Designing a nanobody against a molybdopterin synthase subunit

The target is the molybdopterin synthase sulfur carrier subunit from unclassified Candidatus Aminicenantes.

Target sequence: MTKVKVKLFGPFRDLFGGRELEFELPAEVRLRDLLRRLCDTSEREKQVFAGQEVLQPHVIIMKNGIPVPRPGGLETPLQDGDIIAIFPFLGGG

Starting nanobody, numbered sequentially along the chain: QLQLVESGGGLVQAGGSMRLSCAASRNIRYMVSGWHRQAPGKQRELVAKIVNELIYYADSVKGRFTISRDNTKNTVYLQMNSLKVEDTAVYYCAAEDLEAEETYWGQGTQVTVSS

This is the structural model for those sequences.
């Protein structure tokens, strides 16, 4: 089992109902698998995904403090103890 | 502490080009780097920002301005082409540490576009 912590920032705190969540996942999972569990409503899915397997342009995801690549970030492997942080990349300051 | 120092501003004719630089005192690789500007009598506005592969431009500068970052030099650039009088402003470099929820600002550099 792979235990992952998710930290949420800005509007994602309200969207997902907290500042931190924990997930226990099967071994050898990818970021996409975590996000599919996290996005368990259509509203959550719409705010994170721009379509099948594409992240919204306003979503920044970091694994252990390092932004995941775009494209290909959804294929990022997750390991036990990983910390995933989700931030807004919004226009207007 | 993070210090940001802008350079490259000055006077330029409308239609001309100018490149701004922002030197950071330490590694800013995983921060959101950006440029804001404040014209006389106006609120400071976001011009462009960059993190990793994500880039944003305000509609007023799209196609004319290009933001880039050289992580080996901890420097952020703003290439400004086809300058207009309405681009006249003080331009500020910014770096946002997303996890700390802190934004660092430079002192600003004046850009004046004459007709």
């Amino acid at each position: 089992m792979t235990k992952v912590k998710v930290k949420l920032f800005g509007p994602f705190r309200d969207l997902f109902g907290g500042r931190e969540l924990e997930f226990e996942l099967p071994a050898e999972v990818r970021l996409r698998d975590l996000l599919r569990r996290l996005c368990d409503t259509s509203e959550r899915e719409k705010q994170v995904f721009a379509g099948q397997e594409v992240l919204q342009p306003h979503v920044i995801i970091m694994k252990n403090g390092i932004p995941v690549p775009r494209p290909g970030g959804l294929e990022t492997p997750l390991q036990d103890g990983d910390i995933i942080a989700i931030f807004p990349f919004l226009g207007g300051g | 502490q993070l210090q940001l120092v802008e350079s490259g501003g000055g006077l330029v004719q409308a239609g001309g080009s100018m490149r701004l630089s922002c030197a950071a005192s330490r590694n800013i690789r995983y921060m959101v780097s950006g440029w804001h500007r404040q014209a006389p009598g106006k609120q400071r506005e976001l011009v462009a920002k960059i993190v990793n592969e994500l880039i944003y431009y305000a509609d007023s500068v799209k196609g004319r301005f290009t933001i880039s970052r050289d992580n080996t030099k901890n420097t952020v650039y703003l290439q400004m082409n086809s300058l207009k009088v309405e681009d006249t402003a003080v331009y500020y470099c910014a770096a946002e540490d997303l996890e700390a929820e802190e934004t660092y600002w430079g002192q600003g550099t004046q850009v004046t576009v004459s007709s």

Every structure and outcome here is a computer prediction, not a laboratory measurement.

Problem: What does E99P, in the nanobody's CDR3 loop, do to the starting design?

Solution: The candidate is predicted to bind more tightly and becomes the best design so far. Proline keeps the glutamate's contact with target F87 and adds target M62, which binder L98 now reaches too. This greasy patch probably suits a nonpolar ring better than a charge.

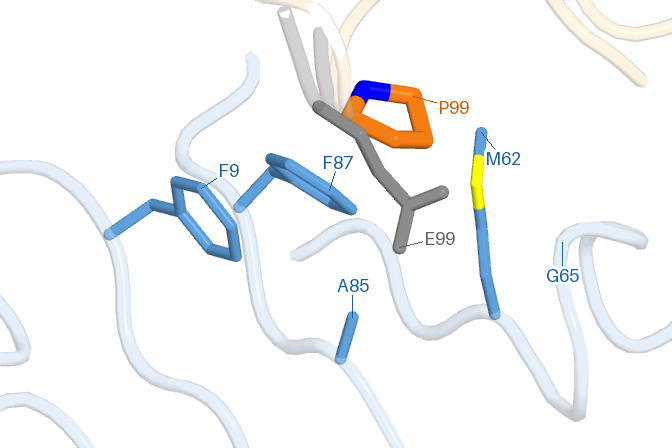
E99P, with the old side chain gray, the new one orange, and target residues including M62 and F87 blue. Only one of the repeated predictions is pictured each time, with dashes for its possible hydrogen bonds; the description keeps to bonds found in a majority of the models.

Problem: With P99 in place, how does the CDR3 pair L98F+P99V fare?

Solution: Predicted binding is far weaker. The old pair covers target I60, M62 and F87, whereas this candidate cannot be placed reliably, so no contacts show which mutation is responsible.

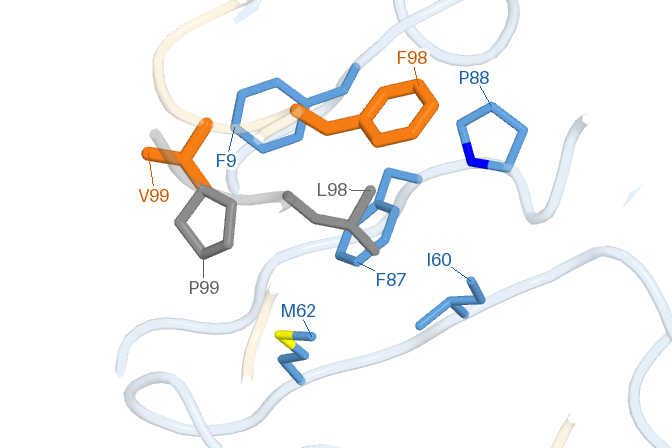
L98F+P99V beside target I60, M62 and F87.

Problem: What follows from enlarging a CDR1 ring with Y30W?

Solution: The nanobody is expected to bind more weakly. Tryptophan lies against target I66 and P67 just as tyrosine does, so the contacts leave the loss unexplained.

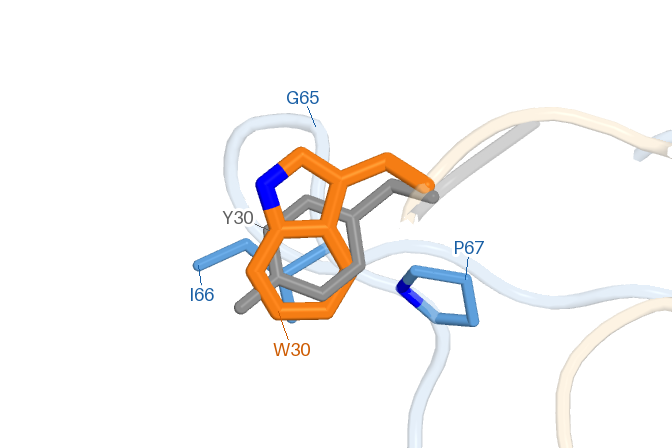
Y30W near target G65, I66 and P67.

Problem: What about Y30W+L98V, which also shortens a CDR3 side chain?

Solution: Modelled binding is weaker. Binder position 30 trades target I66 and P67 for M62, while position 98 leaves target I60 and M62 for F9, keeping F87. Contacts with target G92 and R70 also vanish, suggesting that the nanobody shifts.

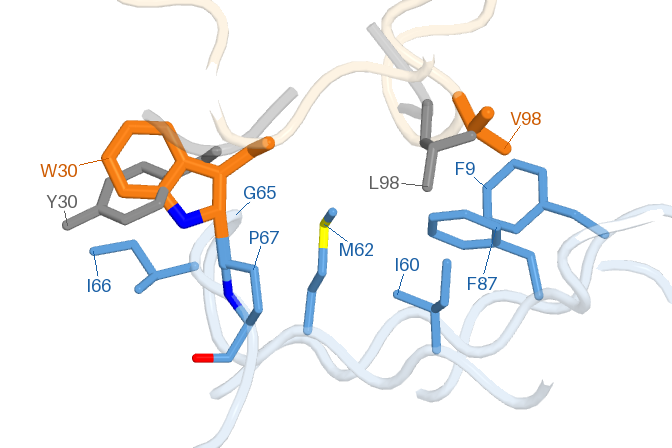
Y30W+L98V among target F9, M62, I66, P67 and F87.

Problem: How does reversing a CDR3 charge with E101R affect binding?

Solution: It is predicted to weaken. Glutamate rests on target F9, but arginine finds no lasting partner, and binder L98 loses target I60. Repulsion from nearby target R13 is a plausible cause.

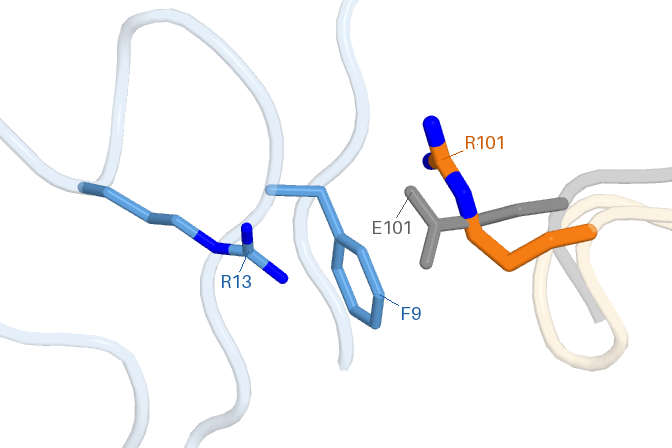
E101R with target F9 and R13.

Problem: What happens with L54R+L98V, spanning CDR2 and CDR3?

Solution: Tighter binding is predicted, and both mutations are carried forward. Binder R54 keeps leucine's contacts with target R70 and F89, adds I60, and hydrogen-bonds to the backbone of target P57 and V59, which may offset the like charge of R70. Binder V98 exchanges target I60 and M62 for F9 while staying on F87.

Nearby, binder P99 leaves target F87, reaches A85 and forms a backbone hydrogen bond to target K7. Binder V51 loses target I60, and binder N52 loses its bond to the target V68 backbone. Neither mutation is tested alone, so the gain belongs to the pair.

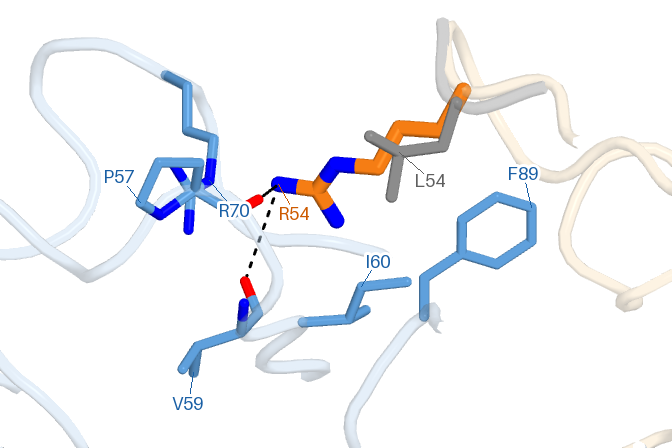
L54R, with the old binder overlaid on the new pose, near target P57, V59, I60, R70 and F89.

Problem: What does an aromatic ring bring to CDR2 in V51F?

Solution: This candidate is predicted to bind more tightly, making it the best design so far. Valine touches only target F89, while phenylalanine also spans I60, M62 and P67. The ring appears to fill hydrophobic space beyond valine's reach.

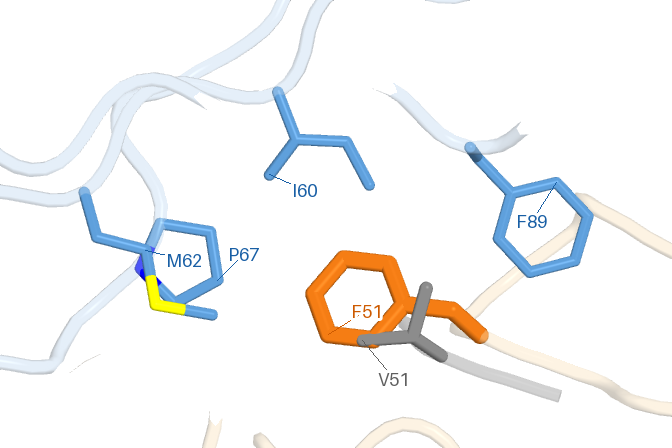
V51F amid target I60, M62, P67 and F89.

Problem: How does P99M, which makes CDR3 more flexible, compare?

Solution: Computed binding is weaker. Methionine retains target A85 but gives up M62 and the backbone bond to K7, and new contacts elsewhere with target F87 and R70 do not compensate. Proline may hold the loop in a shape that favors that bond.

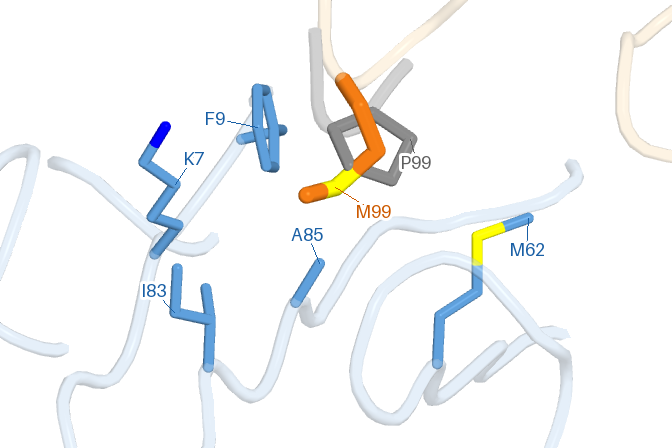
P99M near target K7, M62 and A85.

Problem: Does removing a CDR1 hydroxyl with Y30F matter?

Solution: Predicted binding is about the same, so Y30 stays. Either ring rests on target I66 and P67, suggesting that the hydroxyl contributes little.

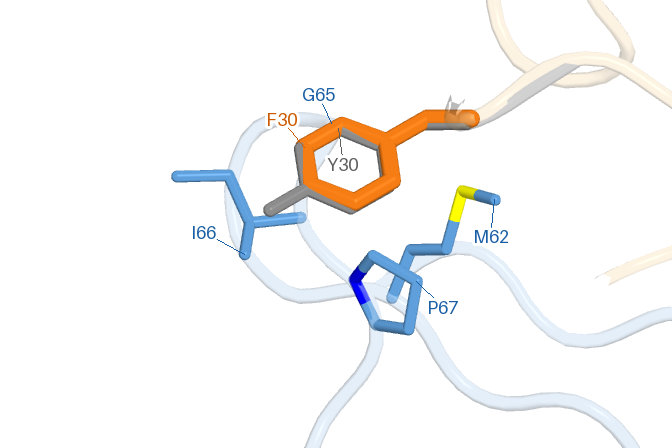
Y30F alongside target I66 and P67.

Problem: What comes of placing a positive charge in CDR3 with V98K?

Solution: The candidate is predicted to bind far more weakly. Lysine still meets target F9 and F87, and binder V32 gains F87, but binder P99 loses target A85. Shielding a charge from water among these rings is probably costly.

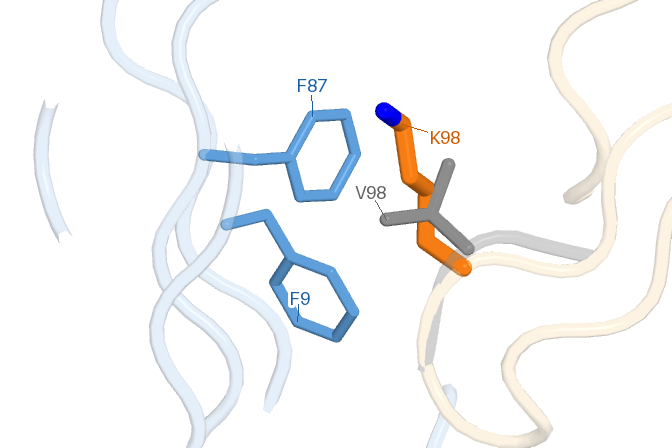
V98K beside target F9 and F87.

Problem: And V98M, with a long but uncharged side chain?

Solution: Weaker binding is expected, though the drop is smaller than with lysine. Methionine keeps target F9 and F87, but binder P99 loses its bond to target K7. The extra length may displace the loop.

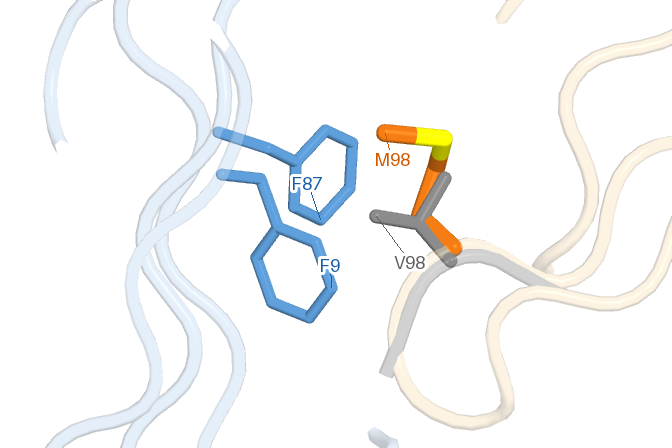
V98M with target F9 and F87.

Problem: How does a small polar residue do in CDR2 with F51S?

Solution: Binding is modelled as far weaker. Phenylalanine bridges target I60, M62, P67 and F89, and with serine no dependable arrangement of the complex emerges. This fits a role for the ring as a hydrophobic anchor.

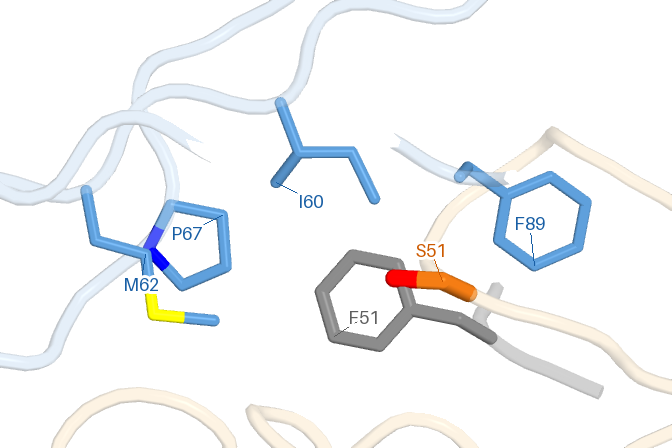
F51S with target I60, M62, P67 and F89.

Problem: What is the effect of V98F+E101Q in CDR3?

Solution: The prediction is much weaker binding. Binder F98 stays on target F9 and F87, but binder P99 loses target K7 and A85. Glutamine keeps target F9, yet offers only a hydrogen bond to target R19 where glutamate forms salt bridges with R13 and R19. Added bulk and lost charge could both contribute.

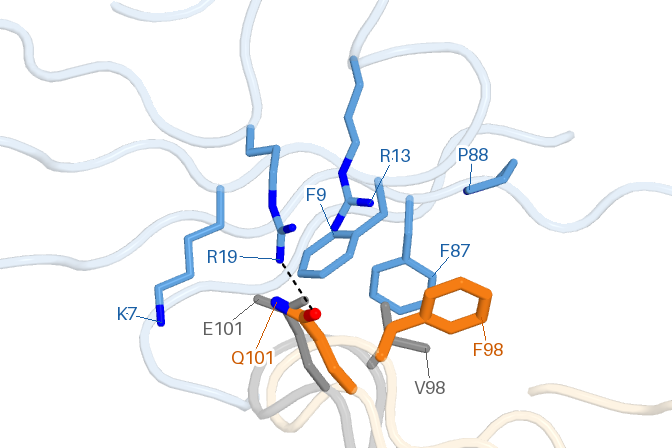
V98F+E101Q among target F9, R13, R19 and F87.

Problem: Does the bulkier side chain of I55W in CDR2 change anything?

Solution: Expected binding is essentially unchanged, and I55 is retained. Isoleucine only grazes target F89, and tryptophan merely brushes F89 and G91. Binder E101 gains a salt bridge to target K7 but nears the like-charged E20, while binder K49 loses its bond to target L90 and binder Y56 leaves target F89. These shifts may cancel out.

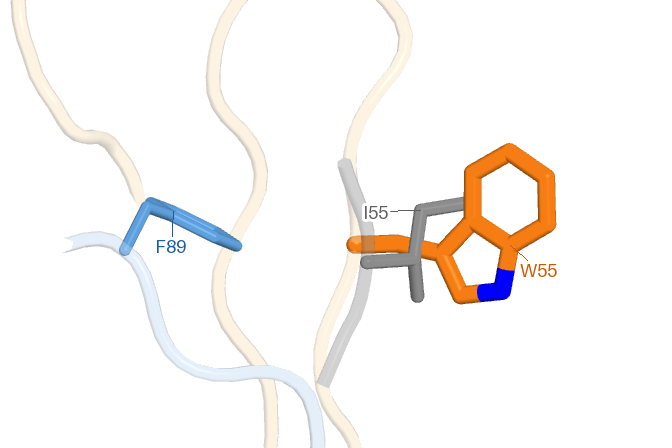
I55W near target F89.

Problem: How do tryptophans in both CDR2 and CDR3 fare in F51W+V98W?

Solution: Together they are predicted to bind more weakly. Binder position 51 loses target M62, while position 98 adds target P88. Binder R54 leaves target I60, and binder P99 trades target K7 and A85 for F87. The large rings may crowd their neighbors, though their effects cannot be separated.

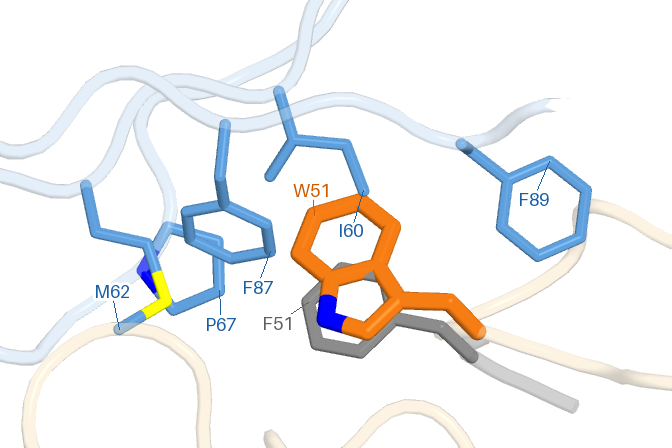
F51W amid target I60, M62, P67, F87 and F89.

Problem: What does an extra methyl group do in CDR1 with V32I?

Solution: It leaves predicted binding roughly level, so V32 remains. Both residues touch target F89, and a new contact between binder P99 and target F87 brings no clear benefit.

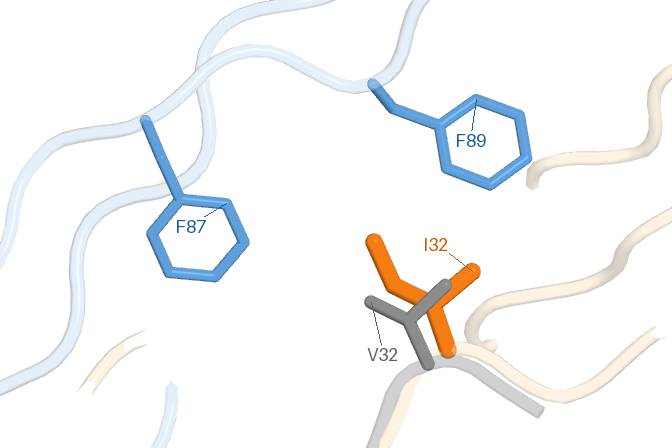
V32I beside target F87 and F89.

Problem: What if E101W replaces a CDR3 acid with an aromatic ring?

Solution: The nanobody is expected to bind far more weakly. Tryptophan preserves the contact with target F9 but forfeits the salt bridges to R13 and R19, suggesting that packing cannot replace charge here.

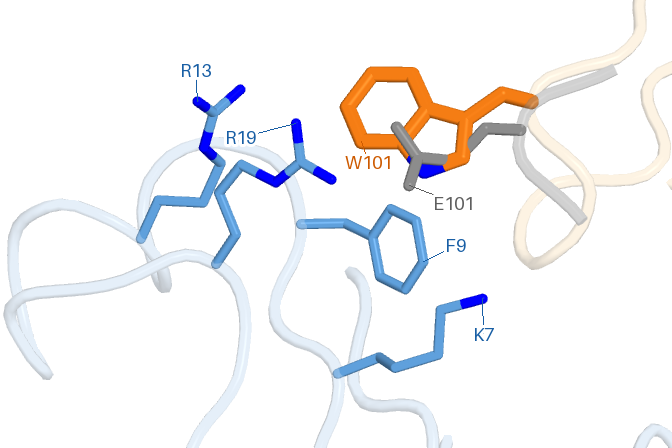
E101W with target K7, F9, R13 and R19.

The best design overall carries V51F+L54R+L98V+E99P. It is predicted to bind far more tightly than the starting nanobody, through a confidently modelled interface.

Final sequence: QLQLVESGGGLVQAGGSMRLSCAASRNIRYMVSGWHRQAPGKQRELVAKIFNERIYYADSVKGRFTISRDNTKNTVYLQMNSLKVEDTAVYYCAAEDVPAEETYWGQGTQVTVSS

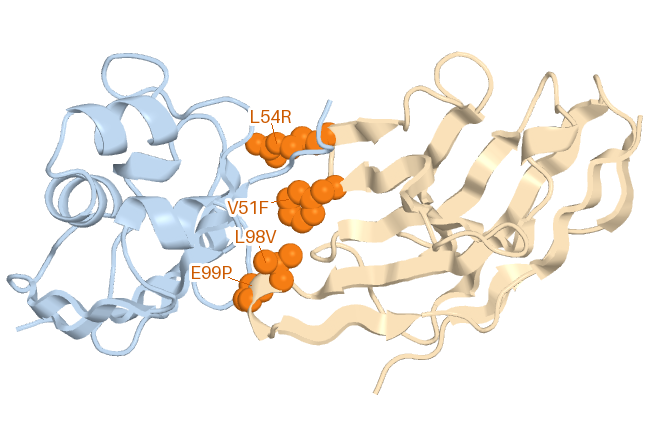
The final complex, with the target pale blue, the nanobody pale orange and the mutated side chains as orange spheres.

The predictions favor a binder that covers this target's hydrophobic face with closely fitted side chains. That means phenylalanine at 51 against target I60, M62, P67 and F89, a small nonpolar valine at 98 against target F9 and F87, and proline at 99 against target M62 and A85, with its backbone bonded to K7. Tyrosine or phenylalanine at 30 covers target I66 and P67, while binder V32, K49 and Y56 gather around target F89.

Polar contacts complete the modelled interface: glutamate at 101 pairs with target R13 and R19, and arginine at 54, favored together with V98, bonds to the target backbone at P57. The predictions argue against a small polar residue at 51, charge or added length at 98, methionine at 99, tryptophan at 30 and losing the acid at 101. Extra bulk at 32 or 55 brings no predicted gain.